# Design review: a minibinder against an Imperialibacter response regulator

The starting design was a 93-residue minibinder that lay against its target mainly through its first helix, with a smaller contribution from its second. The target was a putative two-component response regulator from Imperialibacter, possibly a single domain of that protein.

Target sequence: MKRVVIIDDDEIFQFLCSKALENIGLTKEIKKFTNSQKGLDYLTKQLTEESYPTMLMVDINMPLLDGWEIIEGIEKAGSSFIKNCKVFILSSSVDVKDKEKALSYKSVTGFIIKPLSESNLRTIAKEHFGLG

Starting design: HPMTKAERRRMLQRDLRLYKIAKVRYKATLQRLYREHGEATAKYKKAKAEASAEAKDYKNLVDRLIAEEEETMAGIKTVKESIVETKRLLAEL

Computed backbone of the complex, before any changes:
Amino acid sequence: MKRVVIIDDDEIFQFLCSKALENIGLTKEIKKFTNSQKGLDYLTKQLTEESYPTMLMVDINMPLLDGWEIIEGIEKAGSSFIKNCKVFILSSSVDVKDKEKALSYKSVTGFIIKPLSESNLRTIAKEHFGLG
Amino acid sequence: HPMTKAERRRMLQRDLRLYKIAKVRYKATLQRLYREHGEATAKYKKAKAEASAEAKDYKNLVDRLIAEEEETMAGIKTVKESIVETKRLLAEL
């Protein structure tokens, strides 16, 4: 989870999540996008390998592009970082249909219910990144 | 180059405002969850007494609401601690 990208129009979530990532100390860089189109543009441009995100968090319900459209956009573009990036869909509810849909995407690693705590982030670090 | 004292003060003041907003939102979320939990519990008890197939779904909902309450309470605790720490840092500046 060295380079994290967060696409979520909720400024408070962006703030809290960034502080939690900073506090656990396992992340070098956090890129935050409250505008979903700008997030997609960033992820589909030609990135250097040193800039590849290792973790991506995408909220479902956003204006302009929703989280599904973001995932479909990066898969369609064939973005090189996807093979080694852990991708999480964020939701404010436990809707079973949303969870099933999220996990149906080949590139999606998991589904997270907000709010996201330091404890949740440490669990993700351990289970998906081998970081203790 | 390191952040100036003025820049750091502005950052800490911004952080404090955002933590206070987060605290208000978490408290509102918790009150909503308490209401939903009470409603779901009543539906579970009724469905259970009627031997309805829906009882399992209502029990799952109650369990989920309890988990969401615990996460929200943990968030409130963390934000309260962050507010105290941010105020301490501002006073030292």
């Amino acid at each position: 989870m060295k380079r994290v990208v967060i696409i979520d129009d909720d400024e408070i979530f962006q703030f809290l999540c960034s502080k939690a990532l900073e506090n656990i100390g396992l992340t070098k860089e956090i890129k935050k996008f409250t505008n979903s189109q700008k997030g997609l543009d960033y992820l589909t441009k030609q990135l250097t390998e040193e800039s590849y995100p290792t973790m991506l968090m995408v909220d479902i319900n956003m204006p302009l592009l929703d989280g599904w459209e973001i995932i479909e956009g990066i898969e369609k573009a064939g973005s090189s970082f996807i093979k080694n990036c852990k991708v999480f869909i964020l939701s404010s509810s436990v809707d079973v249909k949303d969870k099933e849909k999220a996990l149906s995407y080949k590139s999606v690693t998991g589904f997270i219910i907000k709010p996201l705590s330091e404890s949740n982030l440490r669990t993700i670090a351990k289970e998906h990144f081998g970081l203790g | 180059h390191p952040m100036t004292k003025a820049e750091r003060r502005r950052m800490l003041q911004r952080d404090l405002r955002l933590y206070k907003i987060a605290k208000v939102r978490y408290k509102a979320t918790l009150q909503r969850l308490y209401r939903e939990h009470g409603e779901a519990t009543a539906k579970y008890k009724k469905a259970k007494a009627e031997a309805s197939a829906e009882a399992k779904d209502y029990k799952n909902l109650v369990d989920r609401l309890i988990a969401e309450e615990e996460e929200t309470m943990a968030g409130i605790k963390t934000v309260k601690e962050s507010i105290v720490e941010t105020k301490r840092l501002l006073a030292e500046l």

Along helix 1, binder Leu18, Tyr19, Ile21 and Ala22 covered a hydrophobic patch formed by target Ile12, Phe15 and Leu16. Salt bridges flanked the patch, from binder Asp15 to target Lys19 and from binder Arg25 to target Asp10. Binder Tyr26 spanned target Leu16 and Pro115, while Arg64 on helix 2 rested against target Val94.

All structures and binding effects described here came from computation, not from measurement. Each variant was built on and compared with the best design at that point, called the parent sequence, and every swap refers to a binder residue.

## 1. A22Y

Binder Ala22 sat on helix 1 with its methyl group against target Leu16. A22Y, when placed in the parent sequence, shifted predicted binding very unfavorably. The variant could not be placed reliably on the target, so its contacts were unknown. A tyrosine ring probably needed more room than this closely fitted position offered.

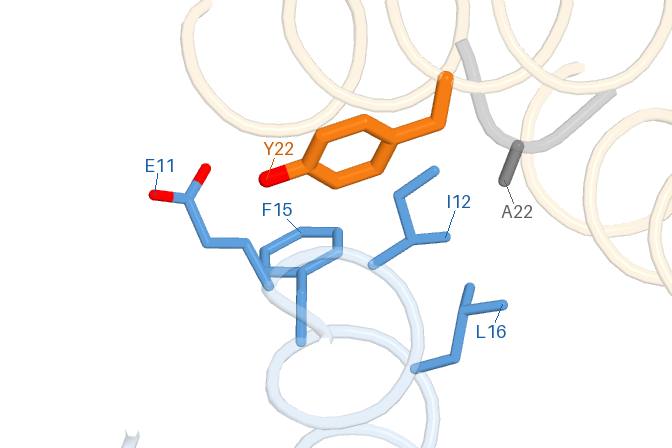
A22Y is shown with the old side chain in gray, the new one in orange, and target Glu11, Ile12, Phe15 and Leu16 in blue. Dashes in these pictures mark polar contacts in a single prediction; the description keeps to bonds found in a majority of the models.

## 2. Y26L, Q31K and A74E

Binder Tyr26 touched target Leu16 and Pro115, whereas Gln31 on helix 1 and Ala74 on helix 2 had no consistent partner on the target. Y26L, Q31K and A74E versus the parent sequence came out as a tie in predicted binding, and the parent was kept. Leu26 retained target Pro115 but no longer reached Leu16, and the new charged residues stayed clear of the target. The aromatic ring appeared dispensable in this combination.

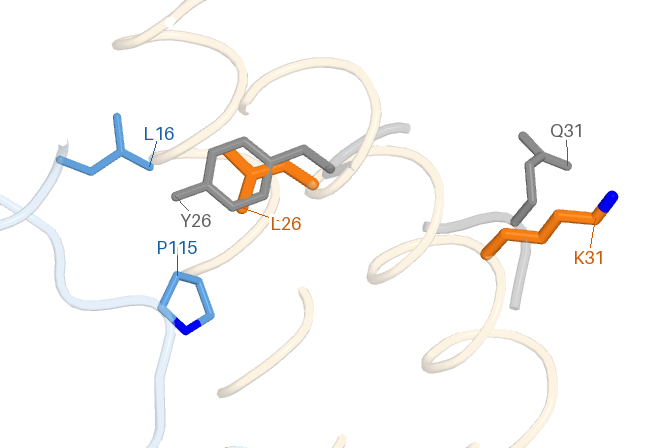
Y26L and Q31K are shown with target Leu16 and Pro115.

## 3. R14S, Y19F and R25L

On helix 1, Arg14 grazed target Phe15, Tyr19 covered target Phe15 and Leu16, and Arg25 paired with target Asp10 while lying against Ile12. Following R14S, Y19F and R25L, the complex was predicted to be much less stable. No dependable binding geometry emerged. Leucine cannot form a salt bridge with Asp10, which offered a plausible cause, although the three swaps were not separated.

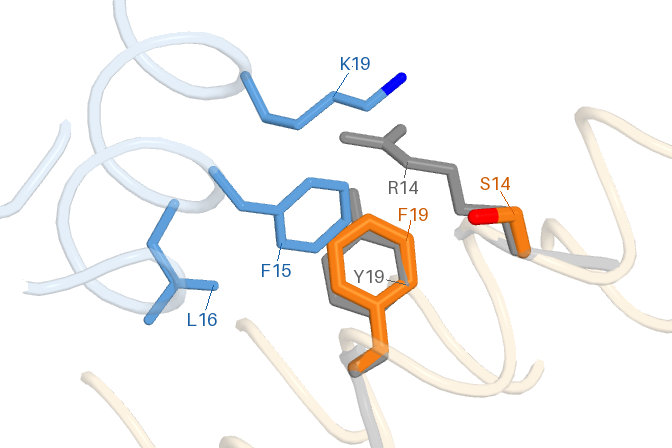
Y19F and R14S are shown near target Phe15, Leu16 and Lys19, with the variant overlaid on the parent's pose.

## 4. D15T, I21L and V79F

Binder Asp15 touched target Phe15 and paired with Lys19, binder Ile21 met target Ile12, and Val79 on helix 2 just reached target Leu16. D15T, I21L and V79F made the binder far inferior to the parent sequence in predicted binding.

Thr15, Leu21 and Phe79 lay against target Phe15, Ile12 and Leu16, respectively, but the Lys19 salt bridge was gone. Binder Arg14 gained a salt bridge to target Glu11, and binder Glu71 a hydrogen bond to target Ser117. The lost charge pair or the added bulk may have hurt, but the contacts did not explain so large a drop.

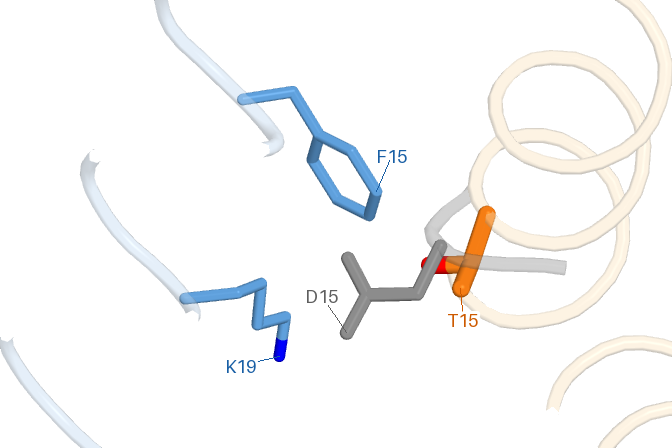
D15T is shown beside target Phe15 and Lys19.

## 5. L18Y, Y19R and Y26R

Binder Leu18 rested on target Phe15, Tyr19 on target Phe15 and Leu16, and Tyr26 on target Leu16 and Pro115. The predicted verdict on L18Y, Y19R and Y26R was a much worse binder. Its position on the target was uncertain. Charged arginines were probably a poor match for this nonpolar surface, though the larger ring at binder position 18 could also have interfered.

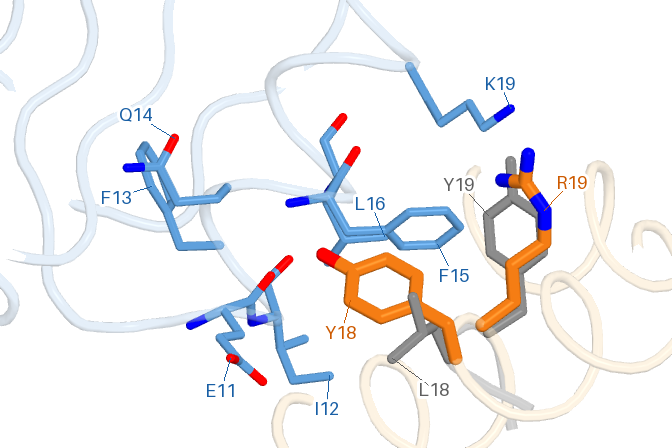
Y19R and L18Y are shown near target Ile12, Phe15, Leu16 and Lys19, with the variant superimposed on the parent's pose.

## 6. R64L

Arg64, on binder helix 2, leaned against Val94 in a target loop. In terms of predicted binding, R64L was neither a gain nor a loss, and it was not carried forward. Leu64 kept the Val94 contact, and binder Glu68 came to touch target Ile113. The position seemed to need no positive charge, since a plain hydrocarbon side chain served about equally well.

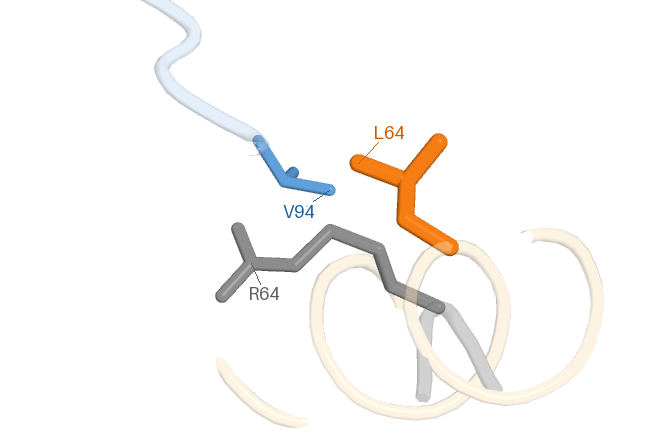
R64L is shown next to target Val94.

## 7. G75V

Gly75 lay on binder helix 2 and made no lasting contact with the target. Placed in the parent sequence, G75V shifted predicted binding very favorably, and this variant became the new parent.

Val75 nestled against target Pro115 and Ser117. Binder Glu68 also gained contact with target Val94 and Ile113, and binder Glu71 formed a hydrogen bond to the backbone of target Ser117. Valine probably filled a gap left by glycine and helped seat helix 2 along the target. Replacing a flexible glycine may also have steadied the helix.

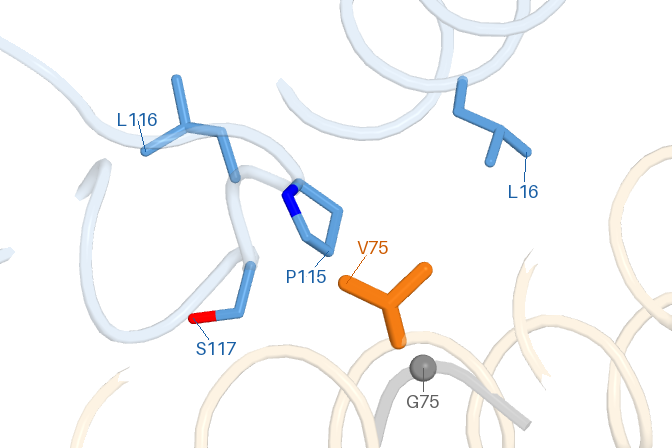
G75V is shown with target Leu16, Pro115, Leu116 and Ser117.

## 8. R14M, E68V and V75W

In the new parent, binder Arg14 had no regular target contact, Glu68 met target Val94 and Ile113, and Val75 met target Pro115 and Ser117. Comparing R14M, E68V and V75W with the parent sequence gave a large predicted advantage to the parent.

Met14 stayed off the target, Val68 kept only Ile113, and Trp75 added target Leu16. Binder Arg64 and Leu65 made new contacts with target Val94. However, binder Glu71 lost its hold on target Asn120 and the Ser117 backbone, and binder Val79 left Leu16. The bulky indole may have wedged this part of helix 2 away, though it was not tested alone.

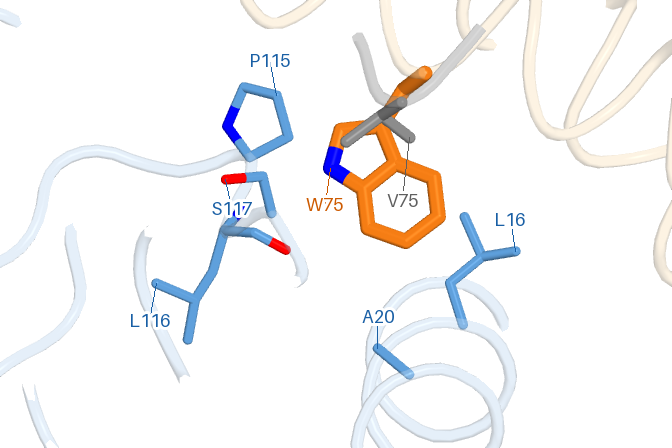
V75W is shown among target Leu16, Ala20, Pro115, Leu116 and Ser117.

## 9. A22F

Binder Ala22 still faced target Leu16. Following A22F, the modelled complex was far less stable than the parent's. The variant found no trustworthy placement. Because phenylalanine fared like tyrosine here, the likely problem was the size of the ring and not the tyrosine hydroxyl.

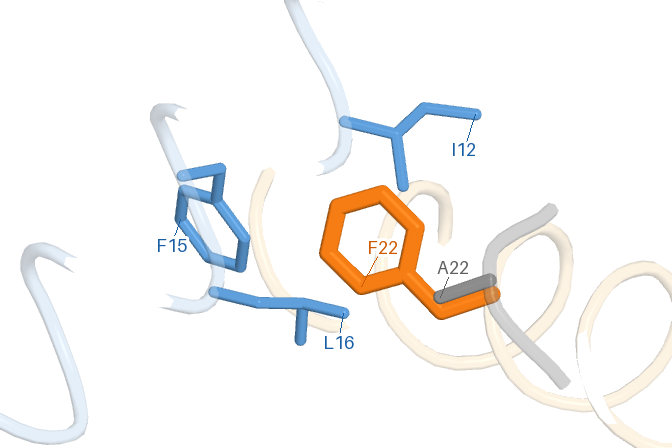
A22F is shown with target Ile12, Phe15 and Leu16.

## 10. Y19Q

The ring of binder Tyr19 lay across target Phe15 and Leu16. Y19Q was predicted to make the binder inferior to the parent sequence. Gln19 held on to Phe15 but lost Leu16, while binder Leu18 picked up target Ile12. A smaller, polar amide presumably covered the hydrophobic patch less well than the ring had.

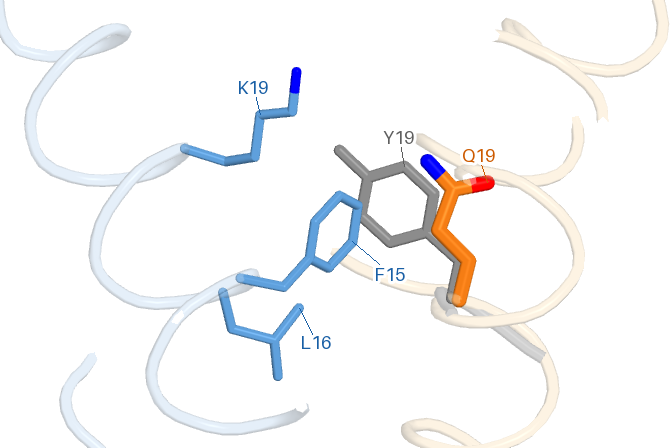
Y19Q is shown beside target Phe15, Leu16 and Lys19.

## 11. Y19F, Y26E and E71H

Binder Tyr19 touched target Phe15 and Leu16, and Tyr26 touched target Leu16 and Pro115. Binder Glu71 hydrogen-bonded to the side chain and backbone of target Ser117 and lay against Asn120. Y19F, Y26E and E71H together gave what was expected to be a much worse binder.

Phe19 kept its partners and added target Lys19, while Glu26 kept only Pro115. His71 gave up Ser117, resting on Pro115 and hydrogen-bonding to its backbone and to Asn120. Binder Glu68 and Val79 lost target Ile113 and Leu16, respectively. A carboxylate beside nonpolar residues or the rearranged hydrogen bonds could have been responsible, and the missing Tyr19 hydroxyl could not be excluded.

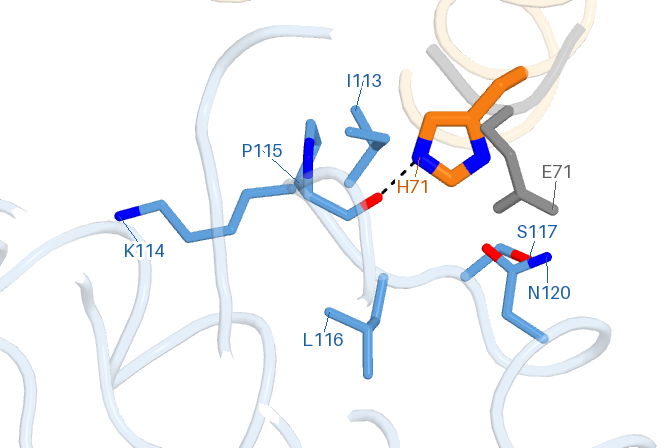
E71H is shown with target Ile113 through Ser117 and Asn120.

## 12. Y26Q, E68I and E71D

Binder Tyr26 contacted target Leu16 and Pro115, Glu68 contacted target Val94 and Ile113, and Glu71 engaged target Ser117 and Asn120. In computed binding, Y26Q, E68I and E71D amounted to neither a gain nor a loss, so the parent sequence stayed.

Gln26 only skimmed Pro115, and the shorter Asp71 lost the Ser117 hydrogen bonds. Ile68 kept Val94 and Ile113, binder Leu61 gained target Val94, and binder Val79 lost target Leu16. A better hydrophobic match at position 68 may have offset the losses, or those contacts may have mattered little.

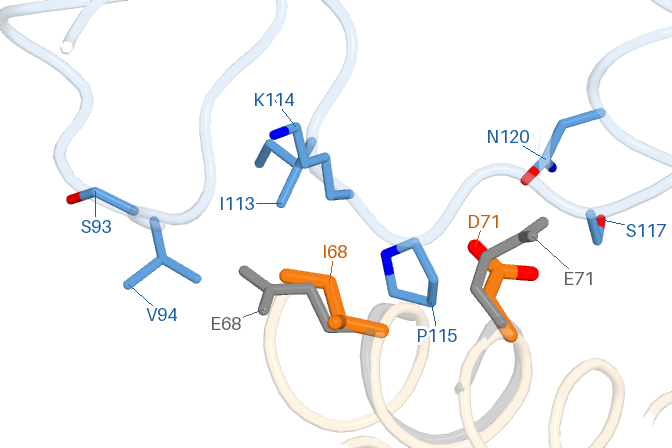
E68I and E71D are shown near target Val94, Ile113, Pro115, Ser117 and Asn120.

## 13. A22M, E71D and V75L

Binder Ala22 met target Leu16, Glu71 met target Ser117 and Asn120, and Val75 met target Pro115 and Ser117. Introducing A22M, E71D and V75L into the parent sequence shifted predicted binding sharply for the worse. The complex was too uncertain for contacts to be read. Crowding by Met22 would fit the earlier aromatic swaps at that position, but the other two changes may have contributed.

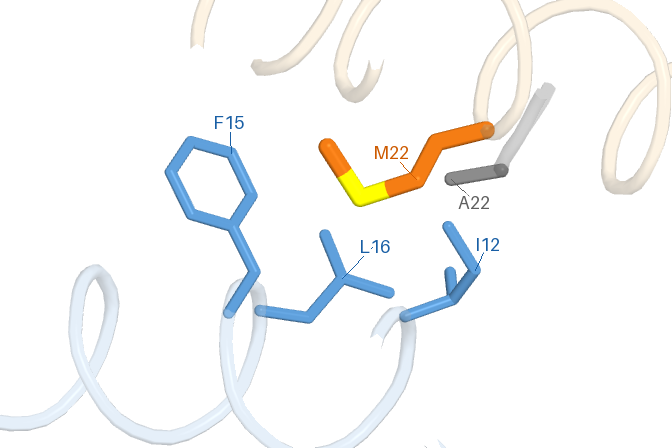
A22M is shown with target Ile12, Phe15 and Leu16.

## 14. R25K, R64M and E68A

Binder Arg25 paired with target Asp10 and touched Ile12. On helix 2, Arg64 touched target Val94, and Glu68 touched target Val94 and Ile113. With R25K, R64M and E68A set against the parent sequence, the predicted advantage went to the variant, and all three swaps were carried forward.

Lys25 preserved the salt bridge and the Ile12 contact. Met64 spread across target Val94, Val96, Lys99 and Ile113, while Ala68 kept Ile113. Binder Arg32 gained a hydrogen bond to the backbone of target Ser92, and binder Leu61 reached Val94, although binder Asp57 came near the like-charged target Glu100. A flexible methionine and a small, uncharged alanine may together have let helix 2 settle closer, but no swap could be credited individually.

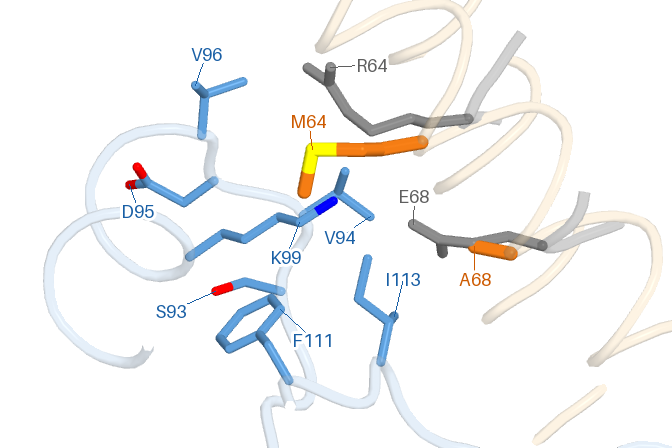
R64M and E68A are shown with target Val94, Val96, Lys99, Phe111 and Ile113.

## 15. A22E, E36D and E71I

Binder Ala22 abutted target Leu16, Glu36 on helix 1 brushed target Val94, and Glu71 hydrogen-bonded to target Ser117 while touching Asn120. After A22E, E36D and E71I, the complex was computed to be much less stable. No reliable arrangement was obtained. Glu22 brought bulk and charge to a snug nonpolar site, and the Ile71 side chain could not form hydrogen bonds, so either was a plausible cause.

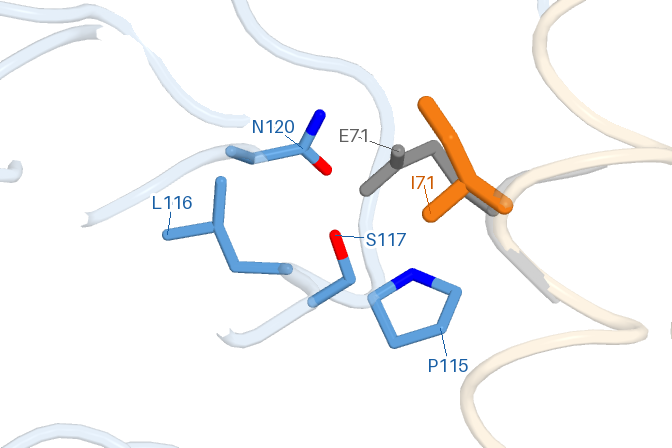
E71I is shown beside target Pro115, Leu116, Ser117 and Asn120.

## 16. D15Y

Binder Asp15 lay against target Phe15 and formed a salt bridge with target Lys19. D15Y left the binder on par with the parent sequence in predicted binding and was not adopted. Tyr15 touched both residues and hydrogen-bonded to Lys19. These interactions probably compensated for the salt bridge, whereas the threonine in variant 4 had not engaged Lys19.

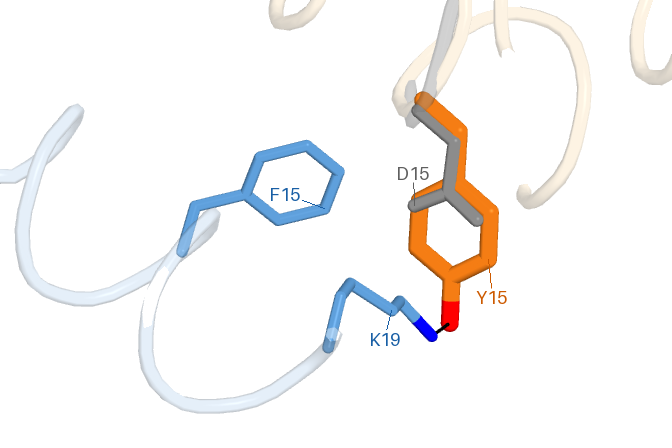
D15Y is shown with target Phe15 and Lys19.

## 17. L61V

Leu61, on binder helix 2, rested against target Val94 and Val96. L61V was predicted to be a roughly neutral change, and the parent sequence was retained. The shorter Val61 made only glancing contact with those residues, and binder Met64 lost target Val96. Close packing around Val96 therefore seemed to contribute little.

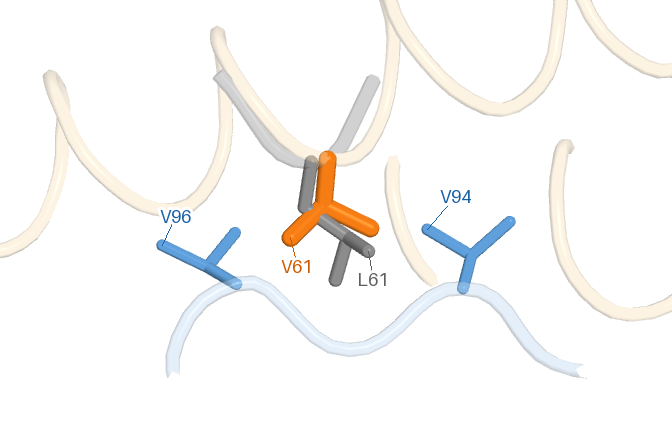
L61V is shown next to target Val94 and Val96.

## The best design

Variant 14 was the best design overall and ranked far above the start in predicted binding. It carried G75V together with R25K, R64M and E68A.

Final sequence: HPMTKAERRRMLQRDLRLYKIAKVKYKATLQRLYREHGEATAKYKKAKAEASAEAKDYKNLVDMLIAAEEETMAVIKTVKESIVETKRLLAEL

Its interface was modelled with confidence. Helix 1 kept its original contacts, while helix 2 now ran along the target from Val94 and Val96 past Ile113 to Ser117. Unchanged binder residues took part as well, with Leu65 on target Val94, Thr72 on target Pro115 and Val79 on target Leu16.

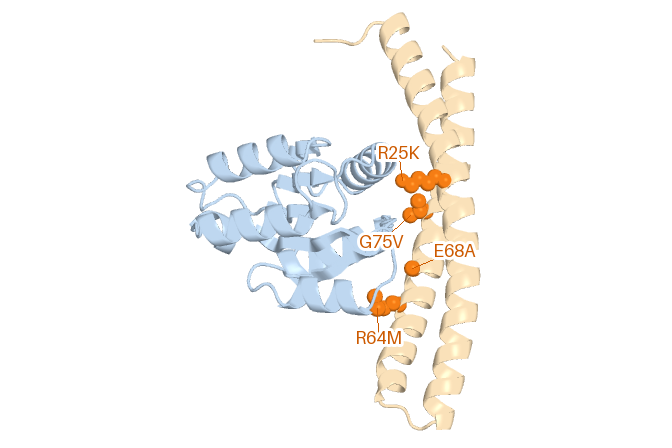
The whole final complex is shown with the target in pale blue, the binder in pale orange, and the side chains that differ from the start as orange spheres.

## What this target wants from a binder

The predictions favored close nonpolar cover of target Ile12, Phe15 and Leu16, supplied by binder Leu18, Ile21, an aromatic Tyr19 and a small Ala22. At the edges, the best design kept a positive residue at binder position 25 for target Asp10 and a partner for target Lys19 at binder position 15, where aspartate and tyrosine both served.

On helix 2, the clearest preference was for a compact valine at position 75, against target Pro115 and Ser117. Met64 and Ala68, facing target Val94 and Ile113, were favored as a set with Lys25. Binder Glu71 supplied hydrogen bonds to target Ser117, although aspartate was tolerated in one combination. Binder position 61 accepted valine, and position 26 accepted leucine or glutamine alongside other swaps.

The predictions argued most consistently against enlarging binder Ala22, and they also disfavored glutamine in place of Tyr19. Other warnings came only from combined swaps and were less certain: a charge at binder position 19 or 26, loss of the positive charge at 25, histidine or isoleucine at 71, and side chains larger than valine at 75 or 79.